A valine on a strand of the target, an actinomycete 2'-5' RNA ligase family protein, sits at the centre of this site, with side chains from a helix, a loop and a strand of the 64-residue minibinder gathered around it.

Target: MPTVELLLDDELDGRVRAVWALLADAGLPSLAEHRHPTNRPHLTLAAADALPPDGWLAAALGGLPLALRLDGALSVGGSRGSLVWAVVPSRALLQVQAAVSEVVRPRSPWMRPDLWTPHVTLMPRATPAQRAEAVRLLADLPAAEGGLVAARSYDEATRTVRELPAPR

Starting design: DEYEEKLKRLEKLIKKYNDSEDEDDLEELRRFLRKNFGVDFDDDDEGPVISWVYKGKAKVYELK

Structure prediction before any mutation:
């Protein structure tokens, strides 16, 4: 399913990748193990079966660049679940997501502005024991700050990326 | 701290359900998770686990 995703500045990107590496070194599931060149830290704004024209997305992305603060990790799930680095929401970030949501017809109710919660994935598809071990390993994870500086569309089915232009 | 307040309320709701095992308490917890954290536990082969770390404190809760 195609997604609209925000990308981190280089320094914050590197900090997320360092956490991915820490998890992999501990023998836990990690996005560091995904070797495809499109794999990188990101924040998903919306997902849909079909995306609107790039010009509509670019106009909705008028609030970039954005400040970003990651603080705390959270996991909820049964037999399989993710661990995420929680985003401290800002009014500006919520407004950008709402604008994207107006032009994207999302399939999931979770992409509605009143239900959407921003995050950056740290550990995908993990068992409860793996998620608990990760939480213990990351108990001293400090807050990290940086920027959301670019946008892309990503289609997992075709593994294709389109860079979305910065608004003027 | 709004996020810390949300985590405190989450912890209270988890403990309430684990004590009562009442379906109404479980639904209240699930609604709170959806509204405040954007998550749910739909696929449950075992009791769901809710865990987090914030400001140097790690919490792990298994649901009954």
């Amino acid at each position: 399913m195609p997604t609209v995703e925000l990308l981190l500045d280089d320094e914050l990107d590197g900090r997320v990748r360092a956490v991915w590496a820490l998890l992999a070194d501990a023998g836990l599931p990690s996005l560091a193990e995904h070797r495809h060149p499109t794999n990188r830290p990101h924040l998903t704004l919306a997902a849909a079966d079909a995306l609107p024209p790039d010009g509509w997305l670019a106009a909705a992305l008028g609030g970039l660049p954005l400040a970003l603060r990651l603080d705390g990790a959270l996991s909820v799930g049964g037999s399989r679940g993710s661990l995420v680095w929680a985003v401290v929401p800002s009014r500006a970030l919520l407004q950008v997501q709402a604008a994207v949501s107006e032009v994207v017809r999302p399939r999931s109710p979770w992409m509605r502005p009143d239900l959407w919660t921003p995050h950056v994935t740290l550990m995908p598809r993990a068992t409860p024991a793996q998620r608990a071990e990760a939480v213990r390993l990351l108990a001293d994870l400090p807050a990290a700050e940086g920027g959301l500086v670019a946008a892309r569309s990503y289609d997992e089915a075709t593994r294709t990326v389109r860079e979305l232009p910065a608004p003027r | 701290d709004e996020y810390e307040e949300k985590l405190k309320r989450l912890e209270k709701l988890i403990k309430k359900y684990n004590d009562s095992e009442d379906e109404d308490d479980l639904e209240e917890l699930r609604r709170f998770l959806r509204k405040n954290f954007g998550v749910d536990f739909d696929d449950d082969d075992e009791g769901p686990v809710i865990s987090w770390v914030y400001k140097g404190k790690a919490k792990v809760y298994e649901l009954k």

That valine is Val76. The binder's first strand pairs with the target through backbone hydrogen bonds to Ala73, Ser75 and Gly77, beside a target helix carrying Val135. All structures and binding effects described here are computed predictions, not measurements. Mutations are always in the binder, and each variant is compared with the working design, the best so far.

## Position 51

Ser51 to Asp is predicted to bind more weakly. Serine pairs its backbone with target Ser75 and rests against target Val135; the variant has no reliable placement. A charge is probably costly beside that nonpolar side chain.

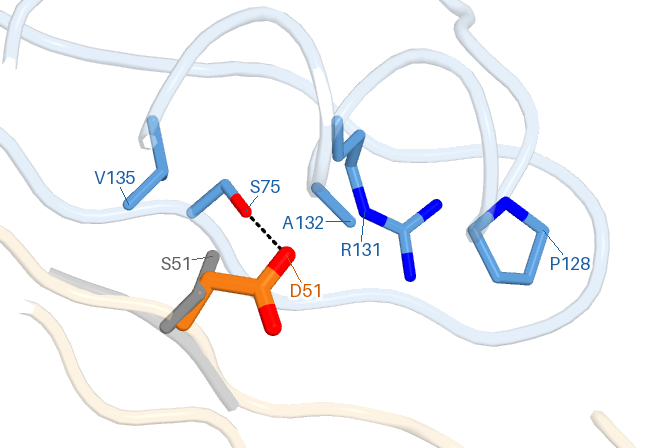
Ser51 to Asp near target Ser75 and Val135, with the old side chain gray, the new one orange and target residues blue. Throughout, dashed lines are the polar contacts of just the one model drawn; the discussion ignores those that don't recur across predictions.

## Position 50

Ile50 to Val leaves predicted binding about the same. Both β-branched side chains meet target Val76, so isoleucine's extra carbon seems dispensable. The working design keeps Ile50.

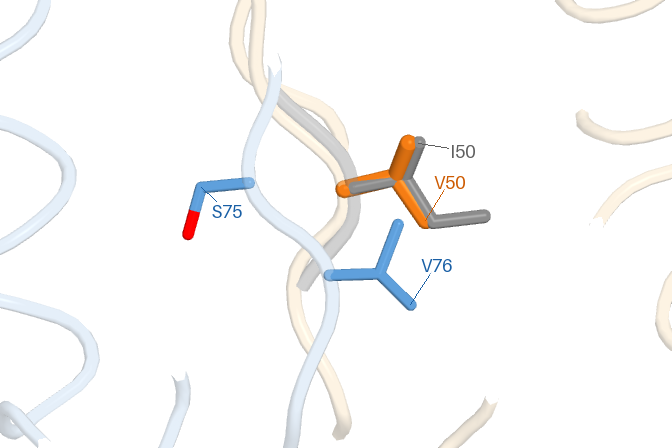
Ile50 to Val beside target Ser75 and Val76.

## Positions 53 and 57

Val53 to Leu with Lys57 to Phe gives a large predicted loss. Val53 pairs with target Ala73 and nestles against Leu138 and Ala139, while Lys57 only grazes Ala139. The variant cannot be placed with confidence. Crowding is plausible, from either mutation.

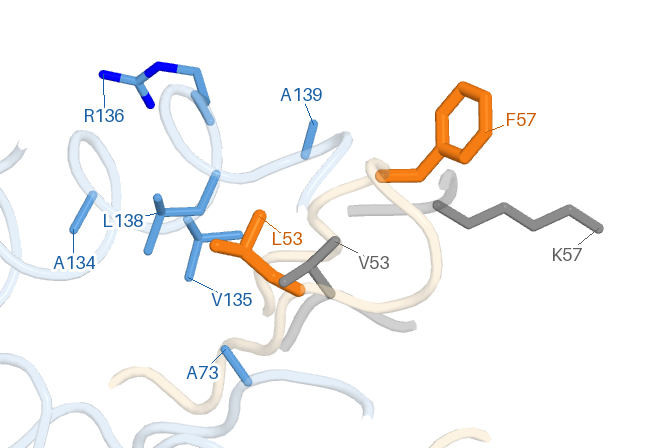
Val53 to Leu and Lys57 to Phe, overlaid on the earlier pose near target Ala73, Leu138 and Ala139.

## Position 8

Lys8 to Glu makes no appreciable difference to predicted binding and is not kept. Neither side chain on this first-helix position holds a target contact.

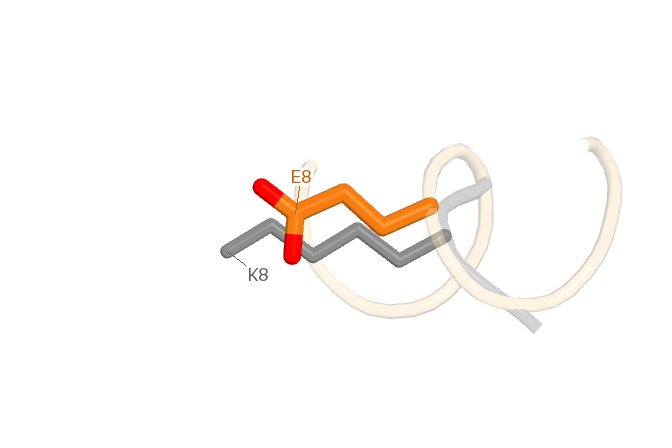
Lys8 to Glu, with no target residue near enough to draw.

## Positions 39 and 59

With Val39 to Met and Lys59 to Phe, the design is expected to be a weaker binder. Loop residue Val39 lies against target Val76, and Lys59 brushes target Val135. The new pose is uncertain, and the two effects cannot be separated.

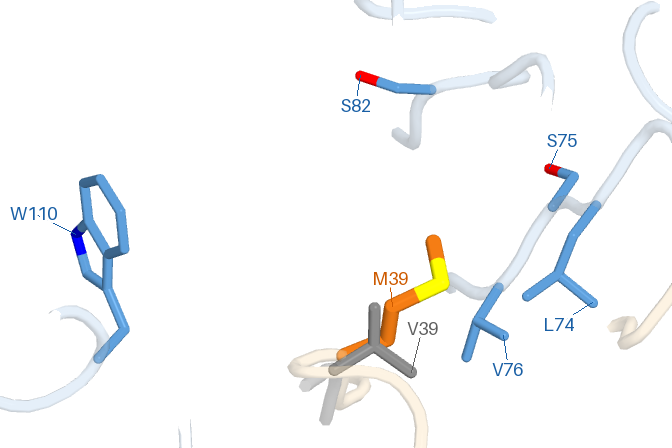
Val39 to Met near target Leu74, Val76 and Trp110.

## Positions 34 and 45

Arg34 to Ser plus Asp45 to Asn is a predicted loss. Arg34 leans on target Trp110 and Asp45 hydrogen-bonds to target Ser79; no dependable pose emerges afterwards. Serine may be too short to reach the ring, or asparagine a poorer hydrogen-bond partner.

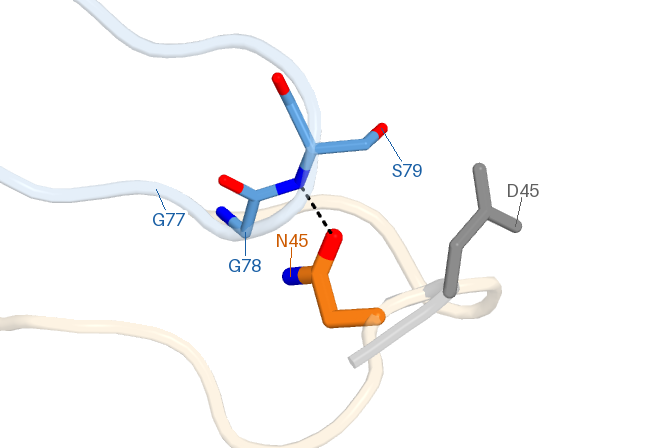
Asp45 to Asn beside target Gly77, Gly78 and Ser79.

## Positions 50 and 56

Ile50 to Gln with Gly56 to Val is predicted to bind much more weakly. Ile50 covers target Val76, and Gly56 skims target Ala139. The variant's position is unresolved. A polar amide may suit Val76 poorly, and valine may strain the loop that held glycine.

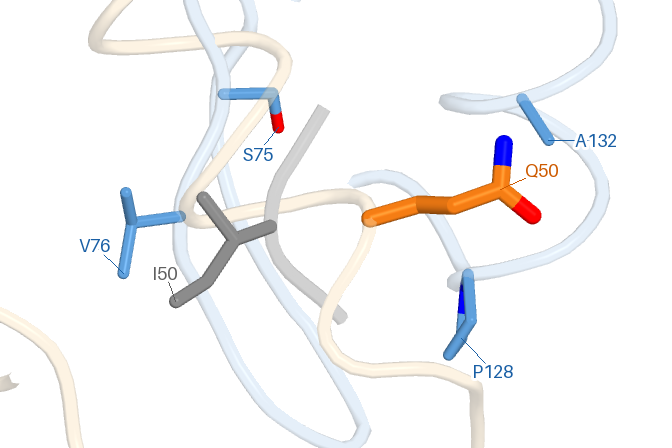
Ile50 to Gln, overlaid on the earlier pose near target Ser75 and Val76.

## Position 49

Val49 to Tyr is expected to be a weaker binder. Valine pairs with target Gly77 and touches target Pro128. The tyrosine variant has no trustworthy pose, perhaps because the ring is too large for that space.

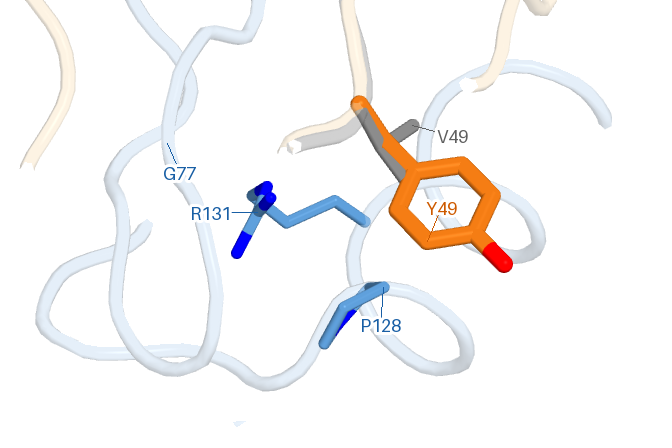
Val49 to Tyr near target Gly77, Pro128 and Arg131.

## Position 41

Predicted binding is essentially unchanged by Phe41 to Tyr. Either ring lies over target Val76 and Gly77, and the hydroxyl adds no new contact. Phe41 stays.

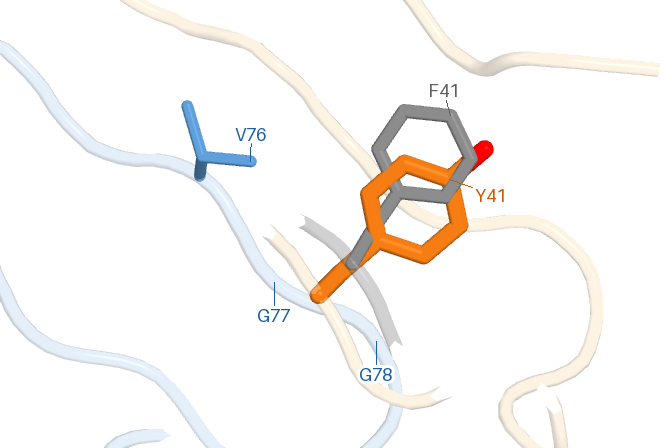
Phe41 to Tyr beside target Val76, Gly77 and Gly78.

## Positions 43 and 54

Asp43 to Lys and Tyr54 to Ile together bring a predicted loss. Asp43 has no lasting target contact, whereas Tyr54 rests on target Asp71. Losing the ring is a plausible cause, but the variant's pose is unreliable and the charge reversal may also matter.

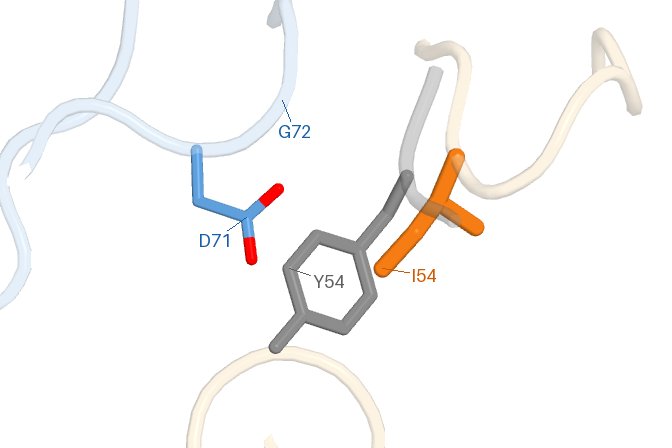
Tyr54 to Ile near target Asp71 and Gly72.

## Positions 50 and 51

Ile50 to Val with Ser51 to Ala is predicted to bind much more tightly. The contacts persist: Val50 meets target Val76, and Ala51 pairs with target Ser75 and touches Val135. Since Val50 alone was neutral, alanine probably supplies the gain, offering Val135 a small nonpolar surface with no hydroxyl to bury. Both mutations enter the working design.

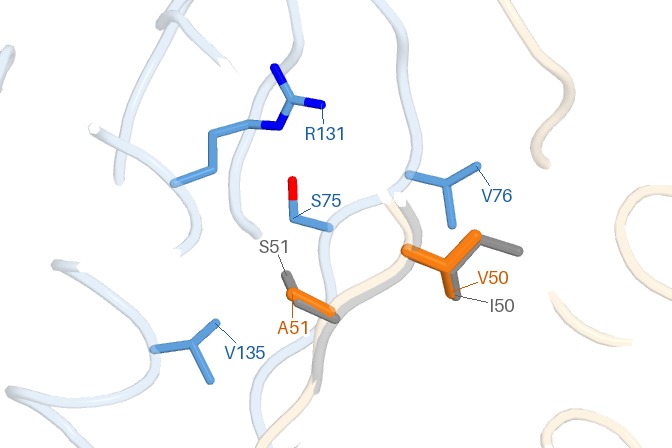
Ile50 to Val and Ser51 to Ala near target Ser75, Val76 and Val135.

## Position 50

Val50 to Asn produces a large predicted loss. Valine's contact with target Val76 gives way to an uncertain pose. Along with the glutamine variant, this suggests that the position needs a nonpolar, strand-favoring side chain.

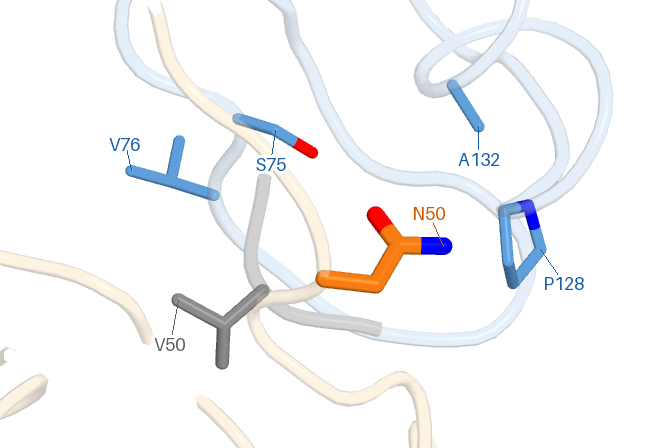
Val50 to Asn beside target Ser75 and Val76.

## Position 39

Val39 to Ile is expected to be a much weaker binder. Isoleucine keeps the contact with target Val76 and also reaches target Leu74, so the contacts do not explain the loss. A tight space would fit both this and the methionine variant.

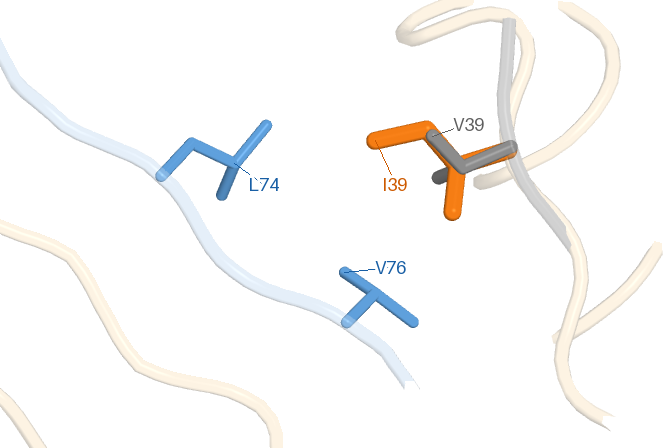
Val39 to Ile against target Leu74 and Val76.

## Positions 33 and 51

Leu33 to Tyr with Ala51 to Phe is predicted to bind far more weakly. Leu33, on the second helix, meets target Val76, and Ala51 faces target Val135. No convincing pose remains. Either ring could overfill its space.

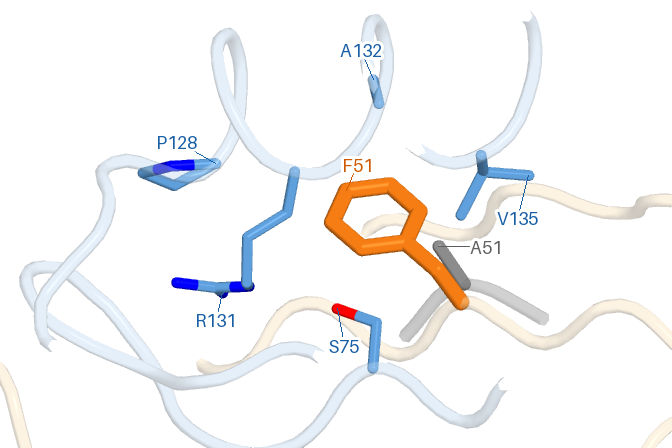
Ala51 to Phe near target Ser75, Ala132 and Val135.

## Positions 42 and 58

A large predicted loss follows Asp42 to Ser with Ala58 to Glu. Position 42 stays clear of the target. Position 58, on the second strand, trades target Val135 for Arg136, and binder Tyr3 gains a contact with target Ala86. The opposite charge of Arg136 may not repay the lost nonpolar fit, though Ser42 could contribute.

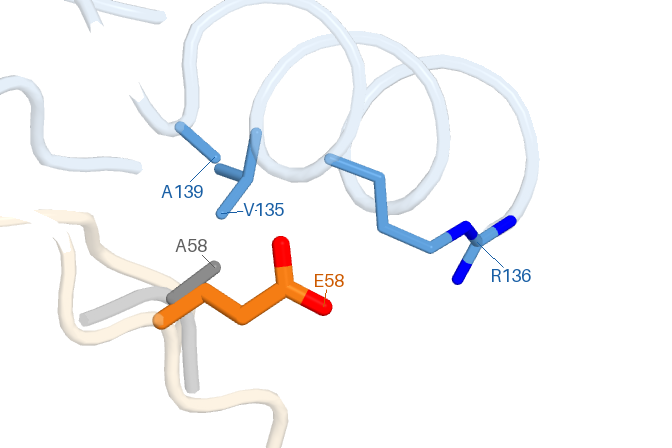
Ala58 to Glu near target Val135, Arg136 and Ala139.

## Position 58

Ala58 to Leu is expected to be a far weaker binder. Alanine sits against target Val135, while the leucine variant has no settled placement. With both a charged and a nonpolar replacement faring badly, size is the likely constraint.

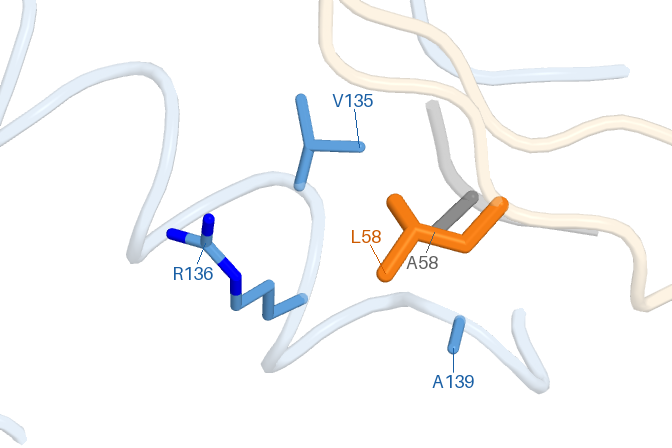
Ala58 to Leu near target Val135, Arg136 and Ala139.

## Position 48

Pro48 to Lys is predicted to bind more tightly. Both residues only brush target Gly77 and Gly78, but binder Glu46 gains a backbone hydrogen bond with target Ser79, and binder Phe41 regains contact with Gly77. Removing proline's constraint may let the loop settle against the target. Lys48 joins the working design.

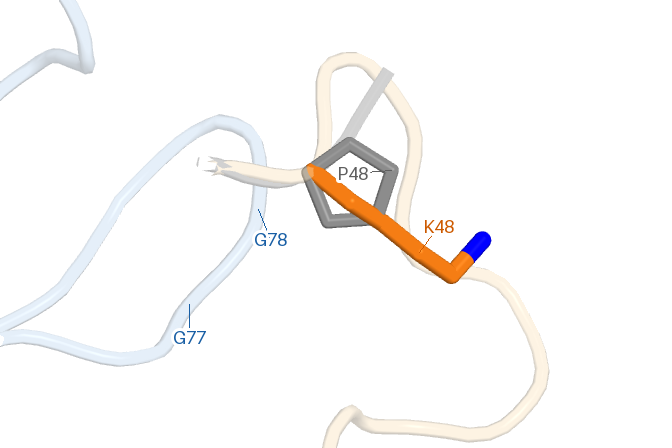
Pro48 to Lys beside target Gly77 and Gly78.

## Position 54

Tyr54 to Glu gives a large predicted loss. The contact with target Asp71 disappears. Binder Val53 also loses target Leu138, and binder Ala58 loses target Ala139 while gaining Arg136. Loss of the ring, shared with the isoleucine variant, may unsettle this end of the strand, and repulsion from Asp71 could add to it.

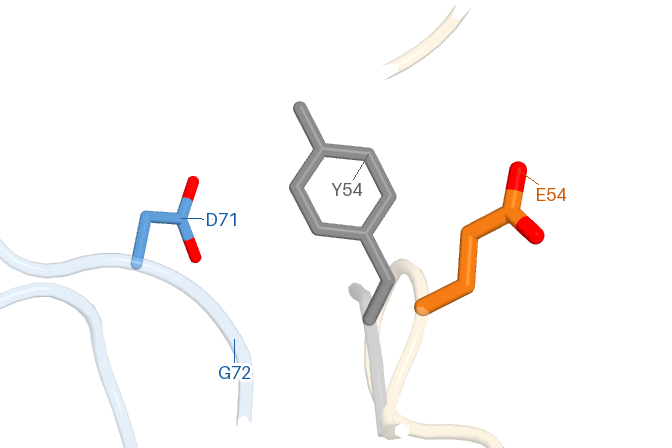
Tyr54 to Glu near target Asp71 and Gly72.

## Position 46

Glu46 to Leu is predicted to bind much more weakly. The backbone hydrogen bond with target Ser79 is lost, and leucine finds no stable contact. Because that bond uses main-chain atoms, the side chain probably acts through the loop's shape.

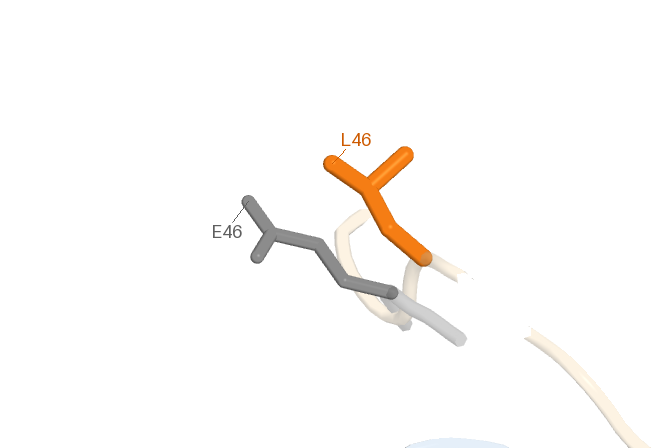
Glu46 to Leu, with no target residue close enough to draw.

## What the target wants

The best design carries Ile50 to Val, Ser51 to Ala and Pro48 to Lys. It is predicted to bind much more tightly than the start, with a confidently modelled interface.

Final design: DEYEEKLKRLEKLIKKYNDSEDEDDLEELRRFLRKNFGVDFDDDDEGKVVAWVYKGKAKVYELK

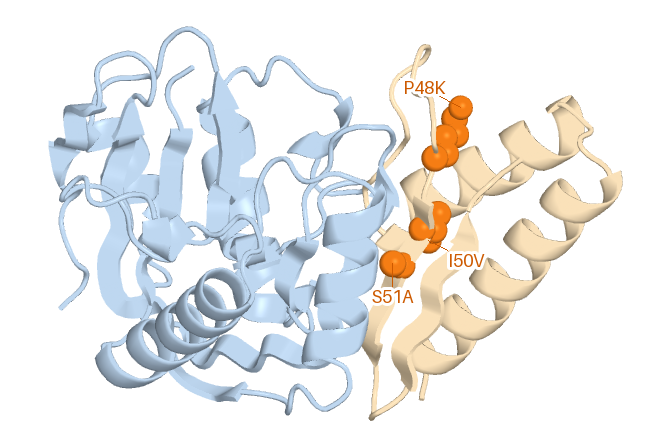
The final complex, with the target pale blue, the binder pale orange and the changed side chains as orange spheres.

The predictions favor a binder strand whose positions 49, 51 and 53 pair with target Gly77, Ser75 and Ala73. Facing the target helix, they favor compact nonpolar side chains: alanine at 51 and 58, and valine at 49 and, less certainly, 53.

Around target Val76, they favor valine at 39, valine or isoleucine at 50, and phenylalanine or tyrosine at 41. Tyr54 is preferred beside target Asp71, and a loop with Glu46 and Lys48 beside target Gly77 to Ser79. The binder's Leu33, Arg34 and Asp45 also contact the target but change only in paired mutations, while its Phe37 and Trp52, against target Leu74, are untested.

The modelled losses argue against extra bulk at 39, 49 and 58, polar side chains at 50, acidic ones at 51 and 54, and leucine at 46.